# Side-chain swaps in a minibinder against an ArsR/SmtB regulator

The target, an Acidobacteriota metalloregulator of the ArsR/SmtB transcription factor family: MMTPSEYVVIFSALADETRLRILNLLRHGEICVNLLMMVLNENQPKISRHLLVLKKAGLVANRRDGKWIHYRFVSPSDEYARAILKSLTNWMNYSEKMIKDLQKLQELCAEARLKLPKPNTSTKTHISNQSEELPLANKNEESTKQRELEIFLL

The starting 68-residue minibinder: GQEAFRAFAEELAEEYSGEGELPFEYQFPNGDILEITISDDPELADRFFERFEAAHEEFEAEEEEEEQ

Modelled complex:
Amino acid sequence: MMTPSEYVVIFSALADETRLRILNLLRHGEICVNLLMMVLNENQPKISRHLLVLKKAGLVANRRDGKWIHYRFVSPSDEYARAILKSLTNWMNYSEKMIKDLQKLQELCAEARLKLPKPNTSTKTHISNQSEELPLANKNEESTKQRELEIFLL
Amino acid sequence: GQEAFRAFAEELAEEYSGEGELPFEYQFPNGDILEITISDDPELADRFFERFEAAHEEFEAEEEEEEQ
């Protein structure tokens, strides 16, 4: 059970427009910092500062994927904090700005998909590389690796 | 360049260090990662970021000149 002070940390992290936009962009998958910078039109120090605040609140985590750092949303373990975040994300579905941010992200992911090697070569086996030129009837399966962003945006 | 900016950022993190330490990460354009520990005290963190952002602007301007 979270303490009142822990709730204050979460609410303080949520009390910023840029941090809400970051959480919105992370709702459906991991995103590298470069994509966050491009959607939000901000430089890396400012984005990284916001991510640090969110990370301190336990709302995001990072990992290194080879060369690049990726961030993902972390759902709180506390059921009441989860309910608050769920209500917030439901609101994001109807916010014009949040929808536009996701549309911009989708556009950038489409461009990256055209330019980047498919990450299915980096997952388990080269099988995903060769046989996973599967028709993208369900792009999620074929593109899951490189397309954690793309999949969650569809 | 990148080495000077890294050295400055590491010195800055030590200058504004305090109790409660948070890992902070910044990635250079070539993929190298600056990983430092900064204070979780809001006032110390604010001072760190003000100077870090200013130094980063100089680093970016320097990198643009080198890529001419």

The site combined a helical stretch of the target, Q44 to K56, with a strand-and-loop region, N62 to Y71. Along the binder's first strand, L22 lay against target L52 and K56, F24 against S48, and Y26 against Q44 and P45. Its second strand reached target R64, I69 and L52, while its second helix covered P45 and R49.

All structures and effects here were computed, with each verdict coming from a predicted complex rather than an experiment. Each candidate was built on and compared with the best design so far, called the template.

## Q27W/I33W

Q27W/I33W reduced predicted binding. Binder Q27 had hydrogen-bonded to target Q44 and the backbone of K67 and I69, while I33, on the second strand, rested against R64 and I69. With two tryptophans, the binder could not be placed reliably. Lost amide bonding or excess bulk could have been responsible.

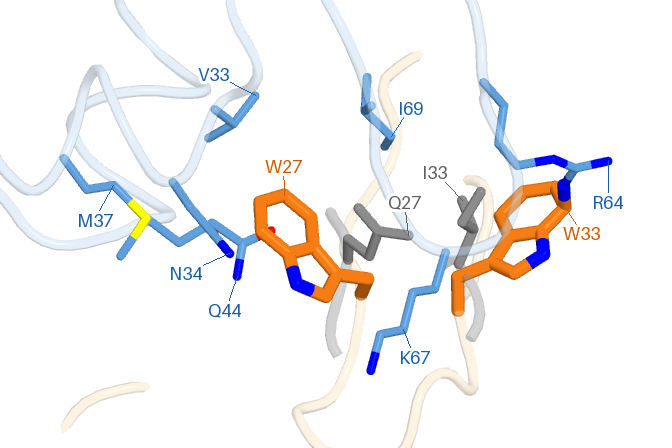
Q27W/I33W near target Q44, R64, K67 and I69, with old side chains gray, new ones orange and target residues blue. Only one of the repeated predictions is pictured each time, with dashes for its possible hydrogen bonds; a bond that most other predictions lack is treated as absent in the text.

## P29K/I38V

Predicted binding improved with P29K/I38V, which became the template. Binder loop position 29 only grazed target W68 before and after, and the shorter valine on the second strand still met L52. Binder D40 lost a backbone hydrogen bond to target K56. These contacts did not explain the gain.

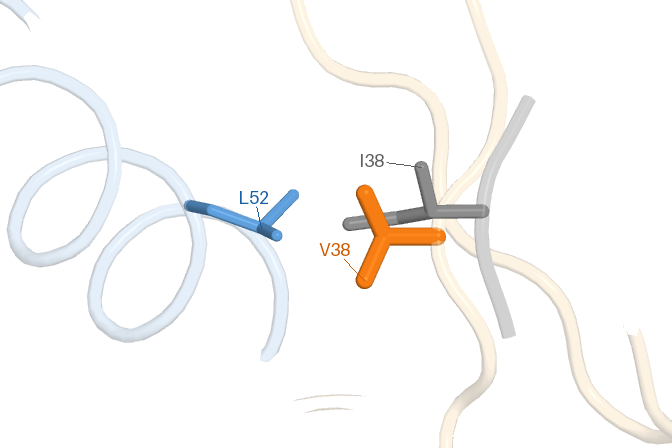
I38V beside target L52.

## N30R/I33V

N30R/I33V sharply reduced predicted binding. Binder loop residue N30 had made a backbone hydrogen bond to target K67, and I33 had covered R64 and I69. No dependable pose emerged. Arginine may have suited this basic neighborhood poorly, though its effect was not separated from the valine's.

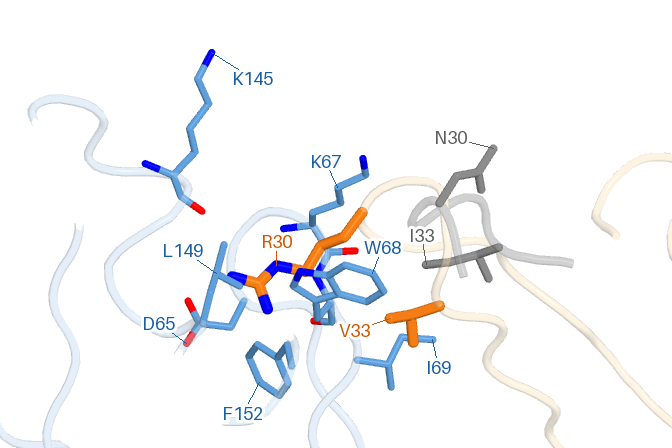
N30R/I33V laid onto the earlier pose, near target D65, K67, W68 and I69.

## L22A/E67A

L22A/E67A improved predicted binding and was carried forward. Binder A22 kept the contact with target K56 but left L52, while position 67, on the second helix, had no stable partner either way. New hydrogen bonds joined binder P23 to target K55 and binder E25 to Y71, and binder E53 formed a salt bridge with K46. The smaller residue at 22 perhaps let the strand settle differently.

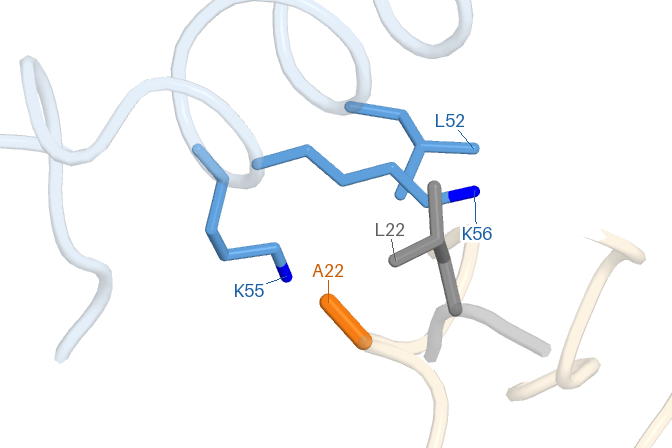
L22A among target L52, K55 and K56.

## P23V/H56D

With P23V/H56D, predicted binding was greatly reduced. The binder's first strand lost the backbone hydrogen bond from 23 to target K55, along with E25's links to K55 and Y71. On the second helix, D56 touched target P45 as histidine had, and E53 traded its salt bridge for packing against P45 and K46. A loosened strand was a plausible cause.

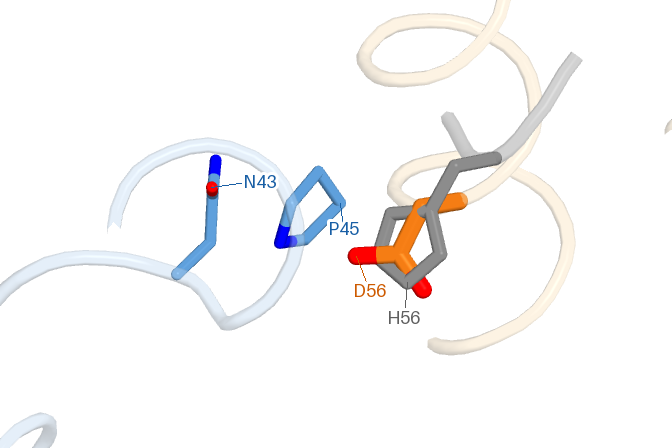
H56D near target N43 and P45.

## Y26F/N30G

Y26F/N30G brought a large reduction in predicted binding. The swaps removed the hydroxyl from the binder ring lying on target Q44 and P45, and put a flexible glycine in the loop by K67. The resulting pose was too uncertain to show which mattered.

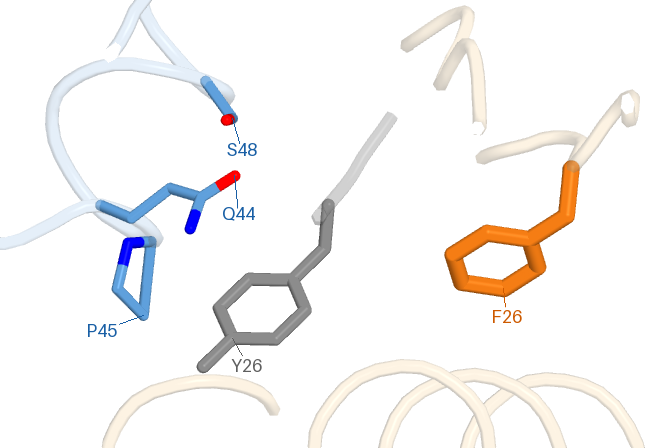
Y26F superimposed on the earlier pose, with target Q44, P45 and S48.

## P23A/I33K

P23A/I33K strongly reduced predicted binding. Binder A23 retained the backbone bond to target K55. K33 still lay against target R64 and I69, but placed a positive charge beside the arginine, suggesting repulsion. Binder E25 also lost its links to target S48, K55 and N62, and gains elsewhere, including a salt bridge from binder E53 to R49, apparently did not compensate.

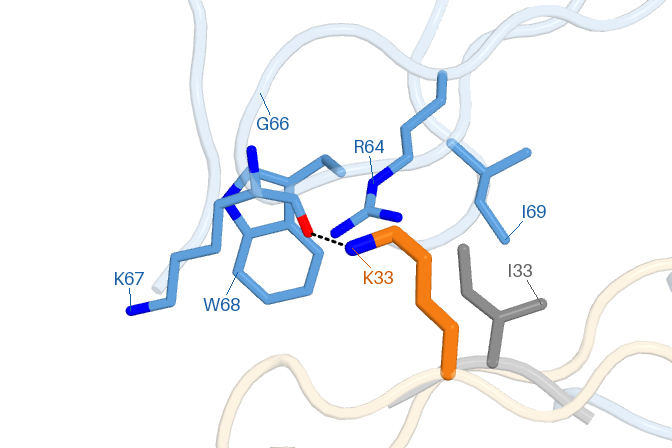
I33K beside target R64, K67 and I69.

## D40E/E53Y

Predicted binding was essentially unchanged by D40E/E53Y, so the template stayed. In a binder loop, the longer E40 kept the salt bridge to target K56 and added packing. Y53 replaced the bridge to target K46 with packing on P45 and K46 and a hydrogen bond to R49. Binder P23 and E25 lost their links to K55, so gains and losses may have cancelled.

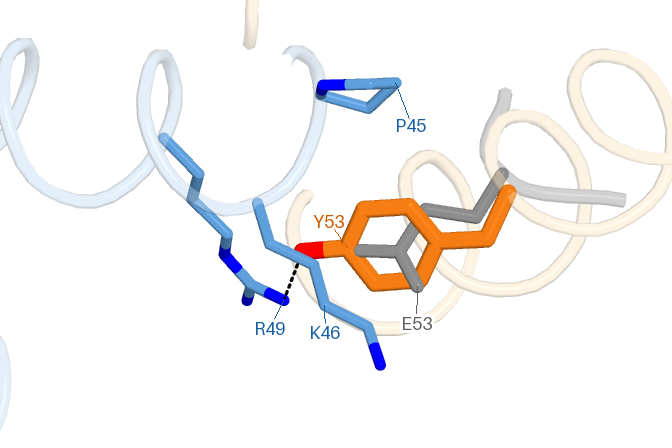
E53Y with target P45, K46 and R49.

## E25W/N30E

E25W/N30E reduced predicted binding severely. Binder E25 had hydrogen-bonded to target S48, N62 and Y71, paired with K55 and leaned on I69. Tryptophan was unlikely to reproduce that largely polar network, but the loop by target K67 changed too, and the candidate had no trustworthy pose.

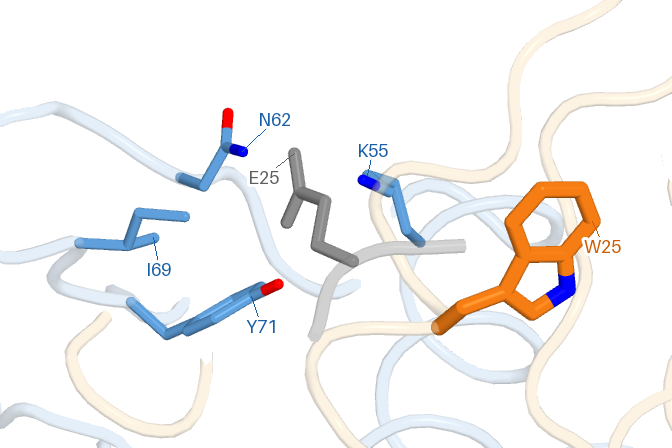
E25W overlaid on the earlier pose, among target K55, N62, I69 and Y71.

## P23L/Y26R

Predicted binding fell steeply with P23L/Y26R. The binder gave up a rigid proline by target K55 and an aromatic ring on Q44 and P45, and its placement became uncertain. A flexible, charged arginine probably made a poor substitute for that flat surface.

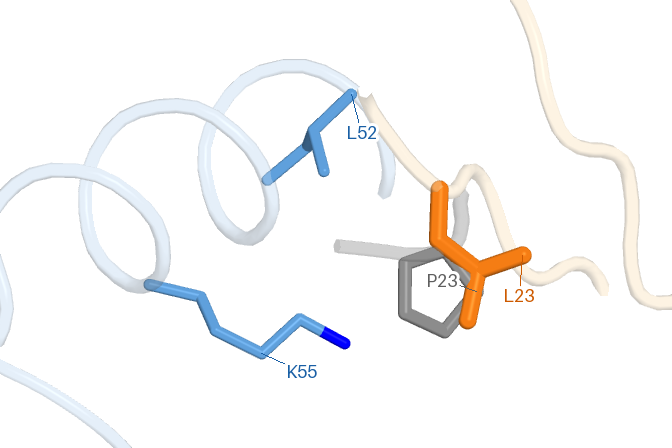
P23L set onto the earlier pose, beside target L52 and K55.

## Y26L/I33Y

Y26L/I33Y left predicted binding much reduced. The binder lost its ring against target Q44 and P45 and acquired a bulky one at the position facing R64 and I69. Either shape change could have hurt, but the new contacts could not be read reliably.

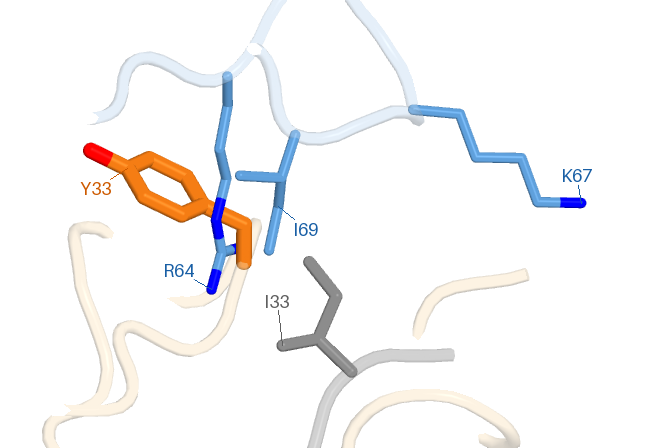
I33Y laid onto the earlier pose, near target R64, K67 and I69.

## Y26E/V38I

A large drop in predicted binding followed Y26E/V38I. No convincing pose remained. V38I merely restored the binder's original residue against target L52, so suspicion fell more on replacing the ring over Q44 and P45 with a carboxylate.

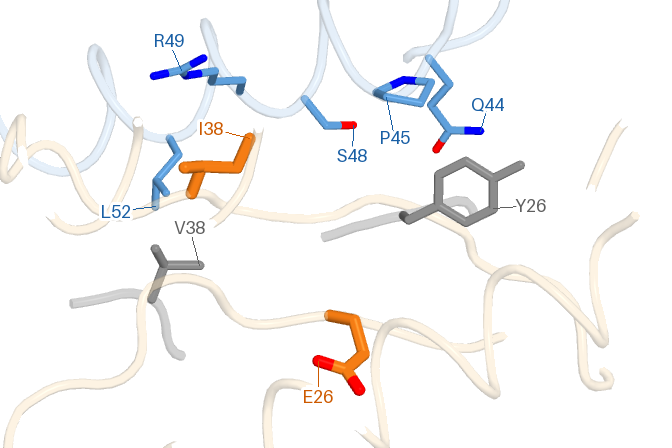
Y26E/V38I superimposed on the earlier pose, with target Q44, P45 and L52.

## F28V/F49H

F28V/F49H greatly reduced predicted binding. Binder F28, on the first strand, had only brushed target W68, whereas F49, on the second helix, had lain against R49 and L52. The candidate could not be positioned with confidence. Losing hydrophobic surface might have harmed either the interface or the binder's own fold.

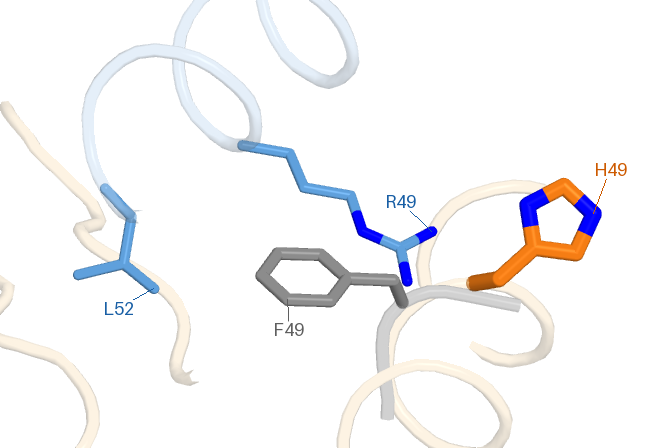
F49H overlaid on the earlier pose, beside target R49 and L52.

## Y26N/K29F

For Y26N/K29F, predicted binding was sharply reduced. Binder K29 had hardly engaged target W68, while Y26 had covered Q44 and P45. The small, polar asparagine seemed the likelier problem, although the uncertain pose left this unresolved.

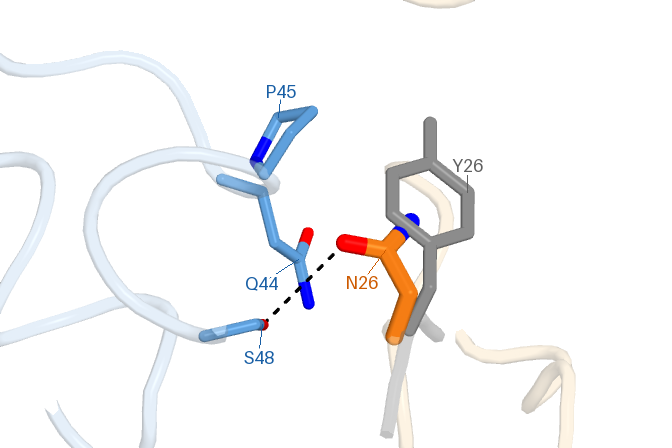
Y26N with target Q44, P45 and S48.

## P23V/I33V

P23V/I33V reduced predicted binding. Both binder valines preserved the local contacts, with target K55 at position 23 and with R64 and I69 at 33. Elsewhere, binder N30 lost its backbone bond to K67 and binder E53 its salt bridge to K46, hinting at a shift in how the binder sat.

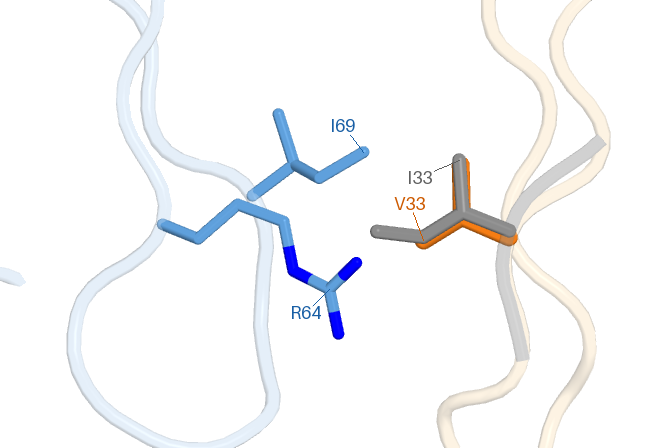
I33V by target R64 and I69, with the old binder laid onto the new pose.

## F24L/H56D

F24L/H56D improved predicted binding and gave the new template. Binder L24 stayed on target S48 but dropped phenylalanine's contact with R49, and D56 remained on P45. As in P23V/H56D, binder E53 exchanged its salt bridge for packing and position 23 lost its bond to K55, but here E25 kept its bond to target Y71. Aspartate at 56 was therefore acceptable in this setting, though neither swap could be credited alone.

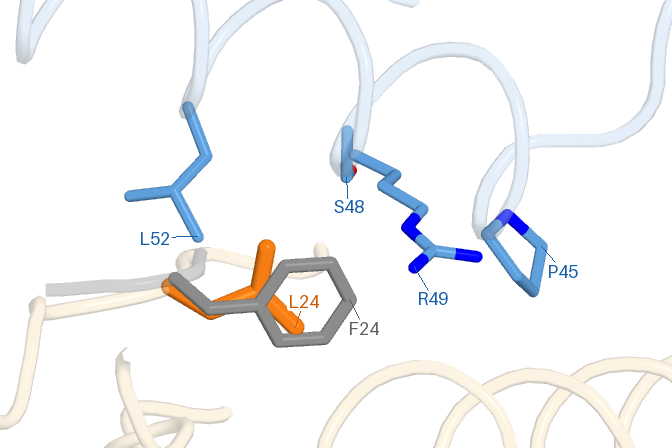
F24L among target P45, S48, R49 and L52.

## A22R/A45I

A22R/A45I left predicted binding about the same and was not kept. Binder A22, by then resting on target L52, gave way to an arginine against K56, where like charges may have offset the packing. Helix position 45 still only skimmed target R49. New contacts from binder Q27 to target V33 and binder F49 to L52 brought no net benefit.

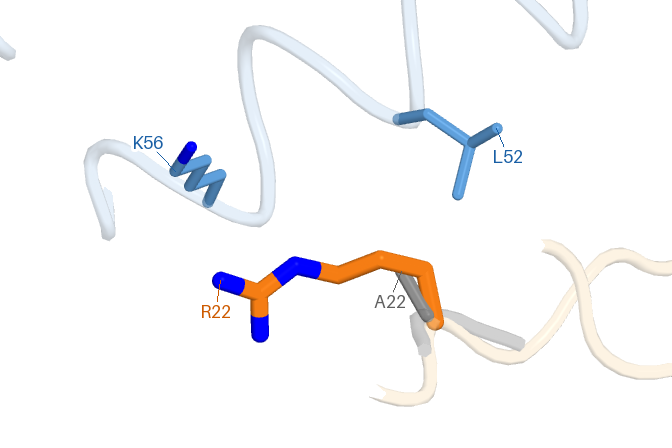
A22R near target L52 and K56.

## K29M/N30F

Predicted binding was heavily reduced by K29M/N30F. In the template, both binder residues only grazed the target around K67 and W68, yet the candidate had no reliable pose. Direct contacts did not explain this; asparagine may have supported the loop's shape.

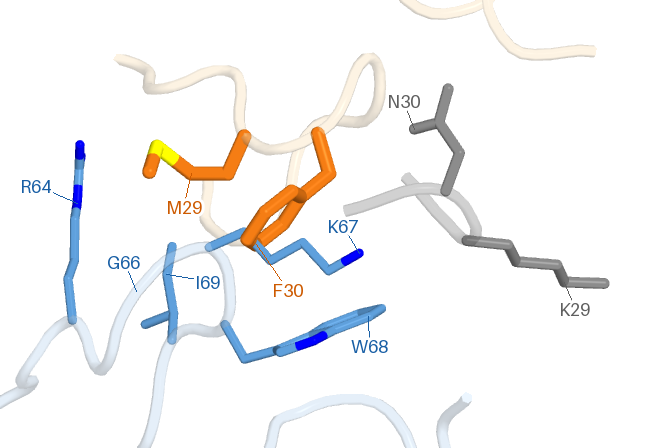
K29M/N30F set onto the earlier pose, near target R64, K67, W68 and I69.

## The resulting design: L22A/F24L/P29K/I38V/H56D/E67A

The best design overall was: GQEAFRAFAEELAEEYSGEGEAPLEYQFKNGDILEITVSDDPELADRFFERFEAADEEFEAEEEEEAQ

Its predicted binding was greatly improved over the start, and its interface was modelled with confidence.

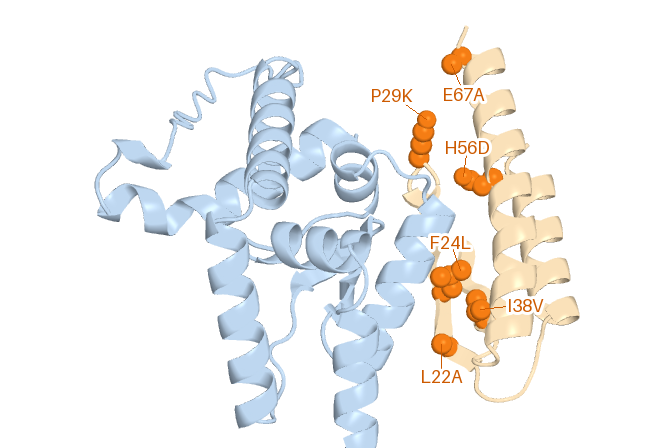
The final complex, with the target pale blue, the binder pale orange and side chains that differ from the start as orange spheres.

## What the predictions favored

The predictions favored a first strand with polar side chains flanking a tyrosine: binder E25 bonding to target S48, N62 and Y71, Y26 covering Q44 and P45, and Q27 reaching the backbone of K67 and I69. Around it, hydrophobic binder residues I33, F49 and F52 met target I69, R49 and P45, respectively. Acidic E35, D40 and D46 paired with target R64, K56 and R49. Smaller nonpolar side chains at binder positions 22, 24 and 38 appeared in the improved candidates, always alongside another swap.

The predictions argued against replacing binder Y26, N30, P23 or I33, since every candidate that did so fared worse, and against placing a positive charge beside target R64. Candidates altering binder E25, Q27, F28 or F49 also lost ground, though each position was tested only once. Because all swaps came in pairs, these preferences remained inferences about individual positions.